# Designing a nanobody against a Dps family protein

The target is a DNA-binding ferritin-like protein (Dps family) from Actinomycetes.

Target sequence: MNNLLNRLVGDKKAWKRMEARAAELPADYRTVYSEMKSYMWRFTAGDGMDIVAILRDVLDLFETEAAAGRPVVEVTGTDLAAFCDAWLPEQHDAYRDKLRANLNEVAQKLS

Starting nanobody, numbered sequentially: QVQLVESGGGLVQPGGSLRLSCAASGFTNKILIMGWYRQAPGKQRELVARFLRRKLPYYADSVKGRFTISGDNAKNTVYLQMNSLKPEDTAVYYCNALTRDSYGGYTLEEYWGQGTQVTVSS

Computed backbone of the complex, before any changes:
């Protein structure tokens, strides 16, 4: 996990700062954030910067809501997968976008 | 000037319906969450419904199935359709928005409307 993320993330210092921020979240938020990372990385396209930008916004939200004293389930609801999916690109299934990117890479390698 | 302006409150009989609107203006940053809170006399303000990135609704258990939050991206507006209203729904309803701080911090700023009164009584 960490080695793949390091290869995919263009700014390793920014990523380490995000991980440090996440570690300071209350326990319920930390658990959810960790599970979101694992789920969302399955939908990466390209260098993963889209997922990093999403996780930064999620982290900002979680810090704000935790500071307000809200339980994490009031932020995410009980359907955590639906919460995660709401952050992912809305145009196409992320899996479908990944398949399209793979086809284009084959074409580029043949040119 | 950032503003949230609520409308649509009023007096209604039990079982009736109302539709609240909240128009957001003056926001220069992306709004991540818009939603509705309510406060009855002598009670703390409580979450009613929220709308994550104009995609995913969340509802308090007390209103689930009766209230629907929706949005209009073209008008930068969020709505709360309230059906099957009960006297317990009587409260001042406040629009709320969370957006990125304009000075670039790692936190979001909360903005509140002035509220609209909903009264459900026979």
């Amino acid at each position: 996990m960490n080695n793949l993320l390091n290869r995919l993330v263009g700014d390793k210092k920014a990523w380490k700062r995000m991980e440090a921020r996440a570690a300071e979240l209350p326990a319920d938020y930390r658990t959810v954030y960790s599970e979101m990372k694992s789920y969302m990385w399955r939908f990466t396209a390209g260098d993963g910067m889209d997922i990093v930008a999403i996780l930064r916004d999620v982290l900002d939200l979680f810090e704000t809501e935790a500071a307000a004293g809200r339980p994490v389930v009031e932020v995410t609801g009980t359907d955590l997968a639906a919460f995660c999916d709401a952050w992912l690109p809305e145009q196409h299934d992320a899996y479908r976008d990944k398949l399209r990117a793979n086809l284009n890479e084959v074409a580029q390698k043949l040119s | 000037q950032v503003q949230l302006v609520e409308s649509g409150g009023g007096l209604v009989q039990p079982g009736g319906s109302l539709r609240l609107s909240c128009a957001a203006s003056g926001f220069t940053n992306k709004i991540l969450i818009m939603g509705w809170y309510r406060q009855a006399p002598g009670k703390q303000r409580e979450l009613v419904a929220r709308f994550l990135r104009r995609k995913l609704p969340y509802y308090a258990d007390s209103v689930k199935g009766r209230f629907t939050i929706s949005g209009d991206n073209a008008k930068n507006t969020v709505y709360l359709q309230m059906n099957s209203l009960k006297p317990e729904d009587t409260a001042v309803y406040y629009c709320n928005a969370l957006t990125r701080d304009s000075y670039g911090g790692y936190t979001l700023e909360e903005y509140w409307g002035q509220g609209t009164q909903v009264t459900v009584s026979s």

All structures and binding outcomes described here are a model's predictions, not measurements.

## The CDR1 and CDR2 loops

Problem 1. What happens when the starting binder takes Ile33Leu in CDR1, with Lys55Asp and Tyr58Phe in CDR2?

Solution. The combination is computed to be unfavorable, so the starting design stays. The model cannot place either version on the target reliably, which leaves no contacts to explain the difference.

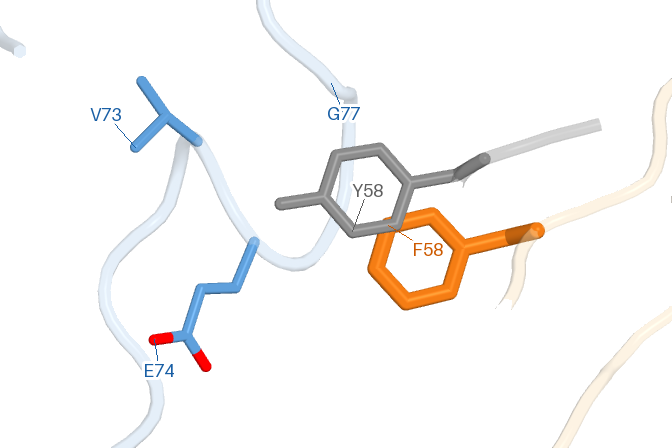
Tyr58Phe with target Val73, Glu74 and Gly77, showing the old side chain in gray, the new one in orange and the target's residues in blue. Throughout, dashed lines are the polar contacts of just the one model drawn; the discussion ignores those that don't recur across predictions.

Problem 2. How does the starting binder respond to Tyr58Ile alone?

Solution. Predicted affinity increases, and this becomes the best design so far. The binder now has a defined placement, with Ile58 resting against target Thr76. A compact, branched hydrophobic side chain seems to fit this spot better than tyrosine's long ring.

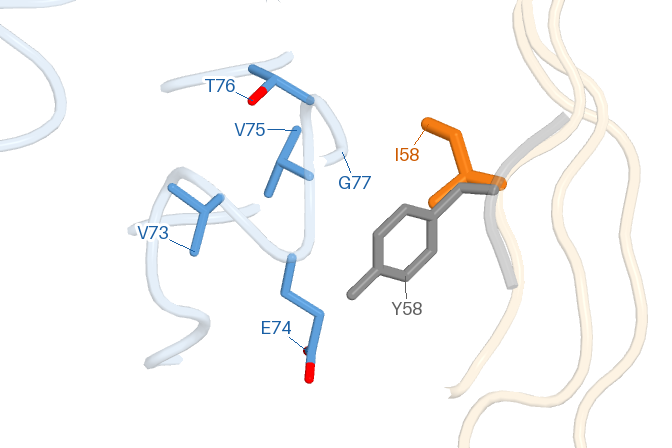
Tyr58Ile with the target stretch from Val73 to Gly77.

## CDR3 and the helix around target Leu61

Problem 3. What follows from adding Leu98Ile and Glu109Tyr, both in CDR3?

Solution. The design is more likely to bind, by the model, and both substitutions are kept. Leu98 only grazes target Leu61, Thr64 and Glu65, whereas Ile98 settles against Leu61. Binder position 109 makes no lasting contact either way, and binder Arg100 is no longer close to the like charge of target Arg56.

Better hydrophobic packing may be responsible, but so may the removal of a negative charge from a loop facing an acidic helix. The trial does not separate them.

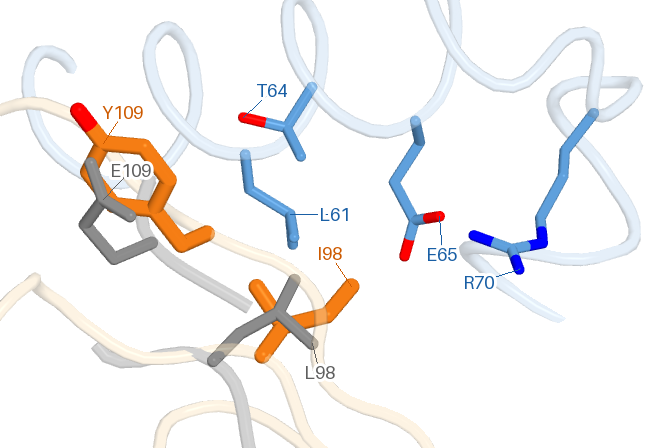
Leu98Ile and Glu109Tyr with target Leu61, Thr64, Glu65 and Arg70.

Problem 4. How does the binder fare with Arg53Met in CDR2, plus Arg100Tyr and Glu110Asp in CDR3?

Solution. Predicted affinity decreases sharply, and the set is dropped. In the best design so far, Arg53 hydrogen-bonds to the backbone of target Ala86 and Trp87 and lies against that tryptophan. Arg100 forms salt bridges with target Asp57 and Asp60, and Glu110 forms one with target Arg70, though it also sits near target Glu65.

The variant has no reliable placement. Methionine lacks arginine's hydrogen-bond donors, tyrosine lacks its charge, and aspartate reaches less far than glutamate, so any of the three could contribute.

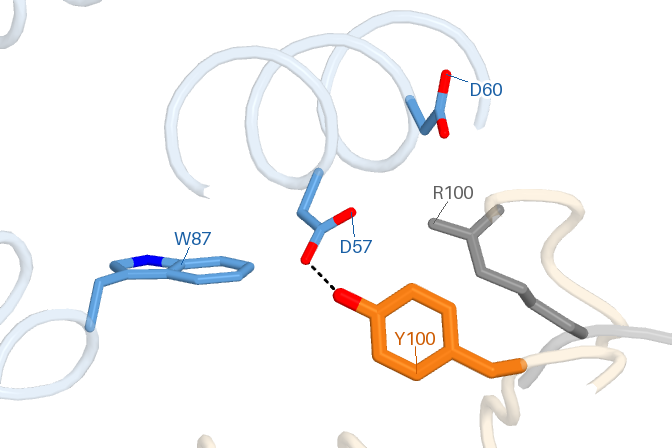
Arg100Tyr with target Asp57, Asp60 and Trp87.

## The surface from target Leu61 to Trp87

Problem 5. What do Leu52Met and Leu56Phe do in CDR2?

Solution. The pair is computed to be strongly unfavorable and is not kept. Leu52 lies against target Phe83 and Trp87, and Leu56 against target Ala82 and Phe83, but the variant finds no dependable position. Both replacements are still hydrophobic, which suggests that shape matters at one or both sites.

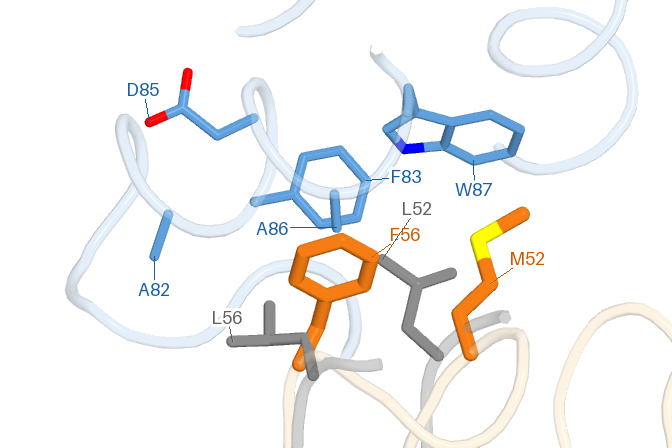
Leu56Phe and Leu52Met, overlaid on the earlier design's pose, with target Ala82, Phe83 and Trp87.

Problem 6. What is the effect of Leu32Ser in CDR1 together with Arg50Ser and Leu52Phe in CDR2?

Solution. By the model, this variant is far less likely to bind, and it is set aside. Beforehand, Leu32 and Leu52 both touch target Trp87, and Arg50 forms a salt bridge with target Glu65. Afterwards the binding geometry is uncertain. The serines remove a hydrophobic surface and a charge, while phenylalanine may crowd the target's aromatic rings, and these effects cannot be told apart.

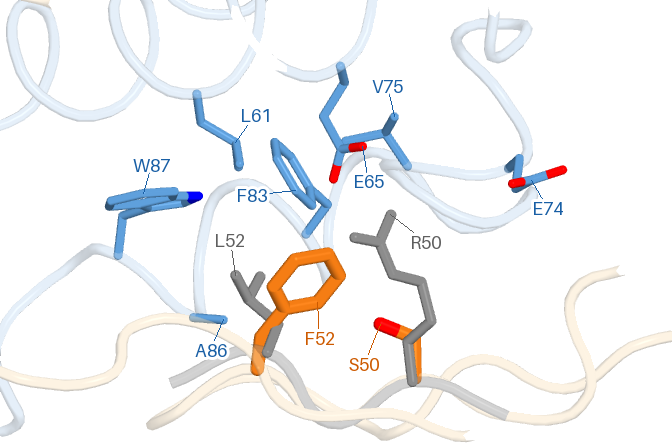
Leu52Phe and Arg50Ser, overlaid on the earlier design's pose, with target Glu65, Phe83 and Trp87.

Problem 7. What comes of Ile58Val in CDR2 combined with Leu108Ser in CDR3?

Solution. A large decrease in predicted affinity follows, so neither is kept. Ile58 contacts target Thr76 and Gly77, and Leu108 covers target Asp60, Leu61 and Thr64. The variant cannot be placed with confidence. Both substitutions trim nonpolar surface, and lost packing at either site is a plausible cause.

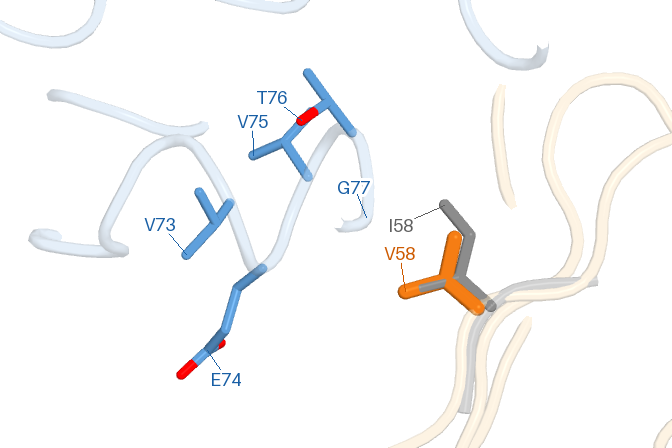
Ile58Val with target Val73 through Gly77.

Problem 8. How do Lys30Arg and Ile33Val in CDR1, with Lys55Arg in CDR2, change the prediction?

Solution. The set is computed to be favorable, and all three carry forward. Binder position 30 has no stable contact before or after, and Val33 touches target Leu61 as Ile33 does. Like Lys55, Arg55 lies against target Ala86 and hydrogen-bonds to the backbone of target Leu88, but it adds a bond to the Ala86 backbone. Binder Ile98 also gains contact with target Glu65.

Arginine's broad guanidinium group can reach several backbone carbonyls at once. That may explain the gain, although Lys55Arg is not tested alone.

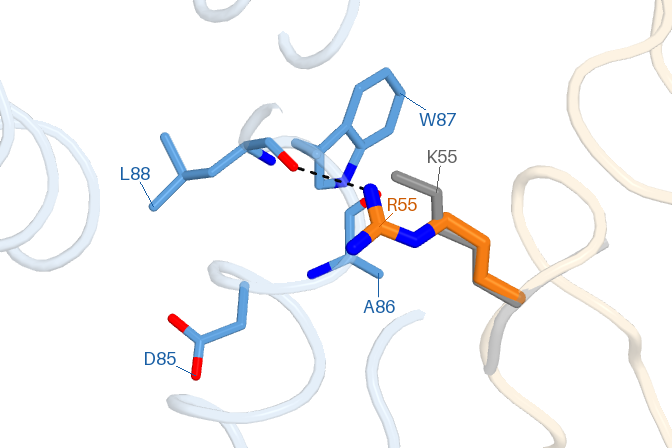
Lys55Arg with target Asp85, Ala86, Trp87 and Leu88.

Problem 9. What results from Leu32Ile in CDR1, with Arg53Leu and Pro57Lys in CDR2?

Solution. Predicted affinity increases, making this the best design so far. Binder residue 32 switches from target Trp87 to Leu61. Leu53 gives up arginine's hydrogen bond to the backbone of target Ala86 and nestles against Ala86 and Trp87. Binder position 57 has no persistent partner in either form. Elsewhere, Leu56 loses contact with target Ala86, and Ile98 with target Glu65.

The hydrogen bond from position 53 appears dispensable, perhaps because nonpolar packing compensates, but the gain belongs to the three substitutions together.

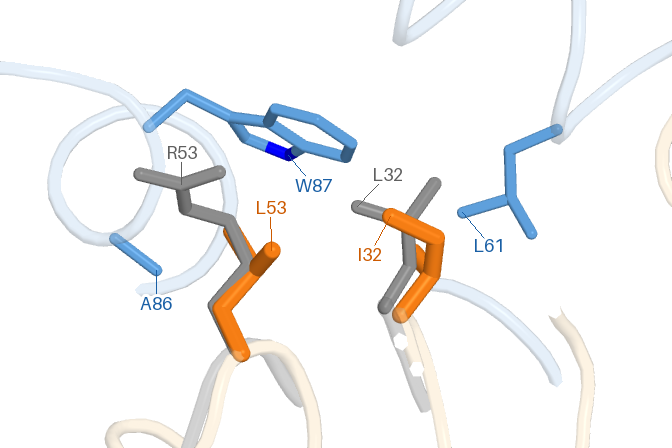
Arg53Leu and Leu32Ile with target Leu61, Ala86 and Trp87.

## Charged side chains and the surrounding loops

Problem 10. How does the binder respond to Ile32Trp in CDR1, Ile58Tyr in CDR2 and Glu110Trp in CDR3?

Solution. Binding becomes much less likely, by the model, and none is kept. The substitutions replace Ile32 on target Leu61, Ile58 on target Thr76 and Gly77, and Glu110 in its salt bridge with target Arg70. No clear binding mode remains. Tyrosine at 58 also does worse than isoleucine in trial 2, though bulk at 32 or the lost charge could matter too.

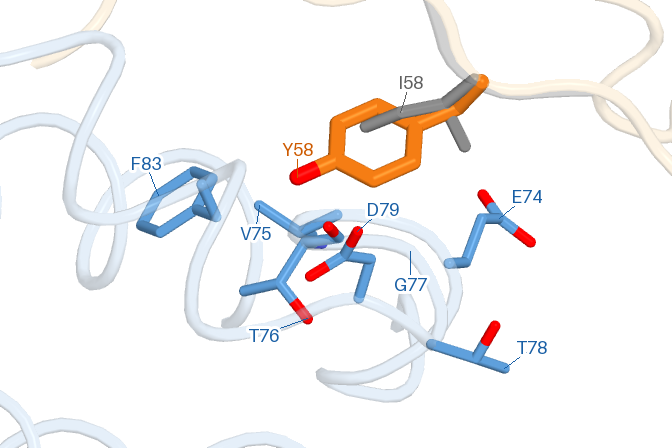
Ile58Tyr, overlaid on the earlier design's pose, with target Glu74 through Asp79 and Phe83.

Problem 11. What happens with Arg50Tyr, Arg55Ile and Leu56Val, all in CDR2?

Solution. The trio is computed to be highly unfavorable and is discarded. In the best design so far, Arg55 hydrogen-bonds to the backbone of target Asp85, Ala86 and Leu88 and forms a salt bridge with target Glu90. Arg50 pairs with target Glu65, and Leu56 touches target Ala82 and Phe83.

The variant has no trustworthy placement. Losing two positive charges against an acidic surface is a likely cost, and the shorter valine may pack less well.

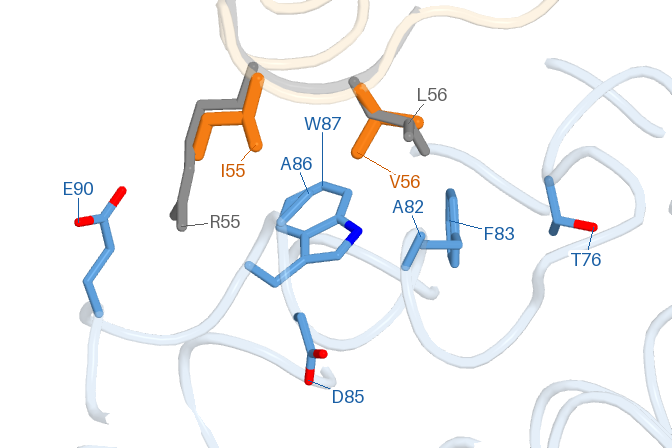
Arg55Ile and Leu56Val, overlaid on the earlier design's pose, with target Ala82, Phe83, Asp85, Ala86 and Glu90.

Problem 12. What does Tyr103Asp do in CDR3?

Solution. Predicted affinity is about the same, and Tyr103 stays. Neither side chain holds a contact with the target. Binder Arg55 gains a salt bridge with target Asp93, without an evident benefit.

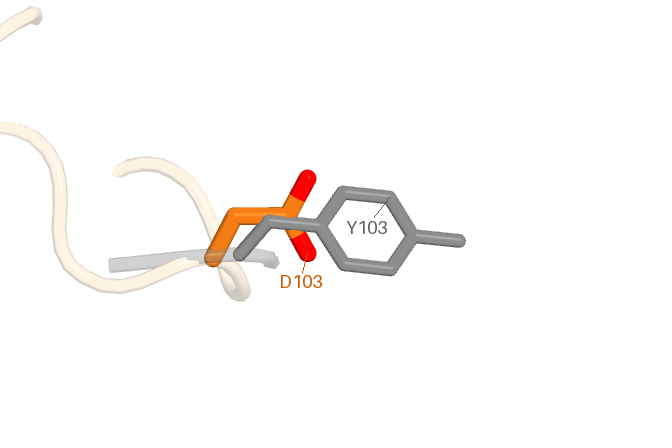
Tyr103Asp, with no target residue near enough to draw.

Problem 13. What is the effect of Arg50Tyr alone in CDR2?

Solution. Predicted affinity decreases steeply, so Arg50 is retained. The arginine forms a salt bridge with target Glu65, despite lying near the like charge of target Arg70. With tyrosine, the model no longer settles on a placement. This single substitution is enough for a large loss, probably through the missing charge, though the ring may also fit poorly. It could account for trial 11 by itself, leaving the roles of the other two substitutions there unresolved.

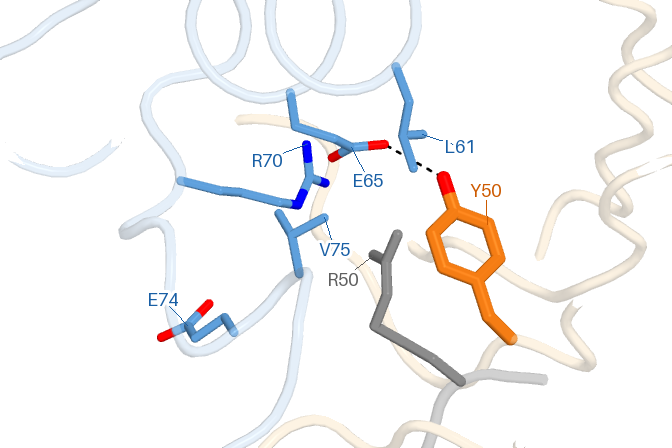
Arg50Tyr with target Leu61, Glu65, Arg70, Glu74 and Val75.

Problem 14. How does the design fare with Thr107Gly in CDR3?

Solution. The substitution is computed to be roughly neutral and is not adopted. Neither residue engages the target steadily. Neighboring binder Leu108 loses its contact with target Thr64, apparently at little cost.

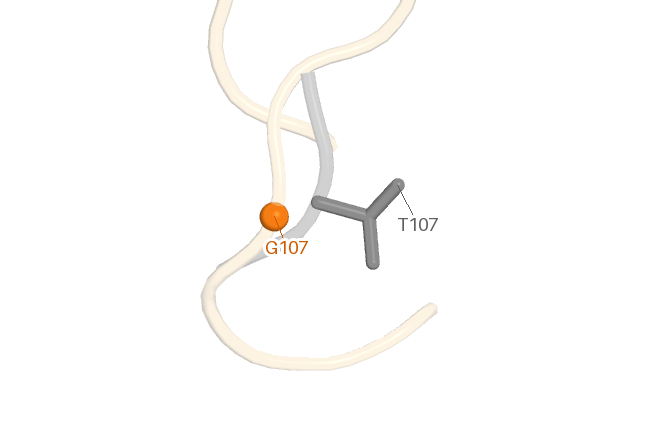
Thr107Gly, with no target residue within drawing range.

Problem 15. What follows from Ser102Tyr in CDR3?

Solution. The variant is about as likely to bind as before, by the model, and Ser102 remains. Neither serine nor the larger tyrosine finds a lasting partner on the target, which probably explains the tolerance.

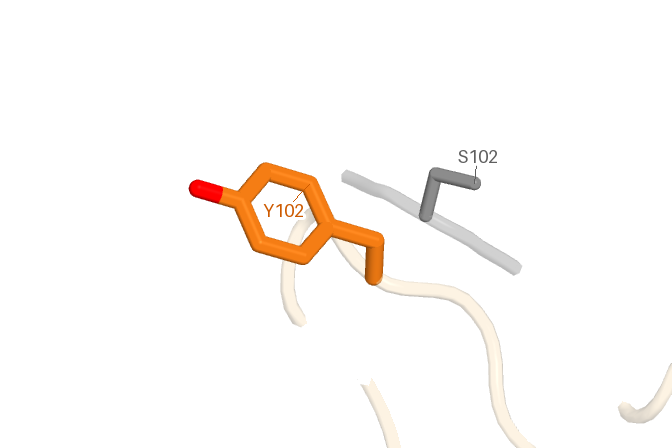
Ser102Tyr, with no target residue close enough to show.

Problem 16. What comes of Ile32Lys in CDR1, Ile58His in CDR2 and Ile98Ser in CDR3?

Solution. The combination is computed to be very unfavorable and is dropped. Binder Ile32 and Ile98 both rest on target Leu61, and Ile58 on target Thr76 and Gly77, whereas the variant cannot be positioned reliably. Polar side chains presumably suit these packing sites poorly, though no single substitution can be blamed.

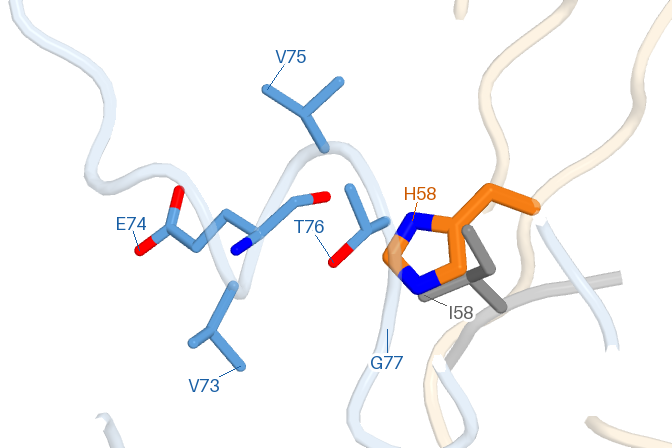
Ile58His with target Val73 through Gly77.

## The whole interface

The best design overall comes from trial 9. It carries Lys30Arg, Leu32Ile, Ile33Val, Arg53Leu, Lys55Arg, Pro57Lys, Tyr58Ile, Leu98Ile and Glu109Tyr. By the model it is far more likely to bind than the start, and its interface is predicted with moderate confidence.

Final sequence: QVQLVESGGGLVQPGGSLRLSCAASGFTNRIIVMGWYRQAPGKQRELVARFLLRRLKIYADSVKGRFTISGDNAKNTVYLQMNSLKPEDTAVYYCNAITRDSYGGYTLYEYWGQGTQVTVSS

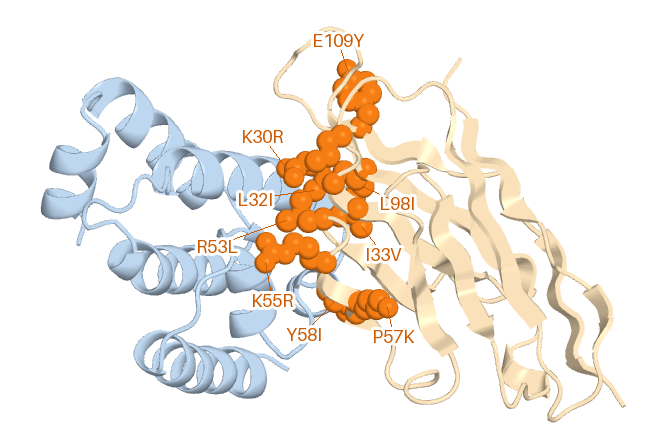
The final complex, with the target in pale blue, the binder in pale orange and the side chains that differ from the start as orange spheres.

The predictions favor branched aliphatic side chains at the binder's packing sites. Ile32, Ile98 and Leu108 gather around target Leu61. Leu52, Leu53 and Leu56 cover target Ala82, Phe83, Ala86 and Trp87, and Ile58 meets target Thr76 and Gly77.

They also favor complementary charges around those patches: Arg50 for target Glu65, Arg55 for target Glu90 and the nearby backbone, Arg100 for target Asp57 and Asp60, and Glu110 for target Arg70. Three untested binder residues add contacts: framework Tyr37 hydrogen-bonds to target Arg70 and Glu74, framework Leu47 touches target Glu74, and Tyr106 lies against target Arg56.

The evidence is most direct for binder Ile58 and Arg50, each isolated by a single substitution, while the other preferences are inferred from grouped changes. The predictions argue against removing the salt bridges or putting aromatic or polar side chains at the aliphatic sites, and they show no gain from the substitutions tried at binder positions 102, 103 and 107.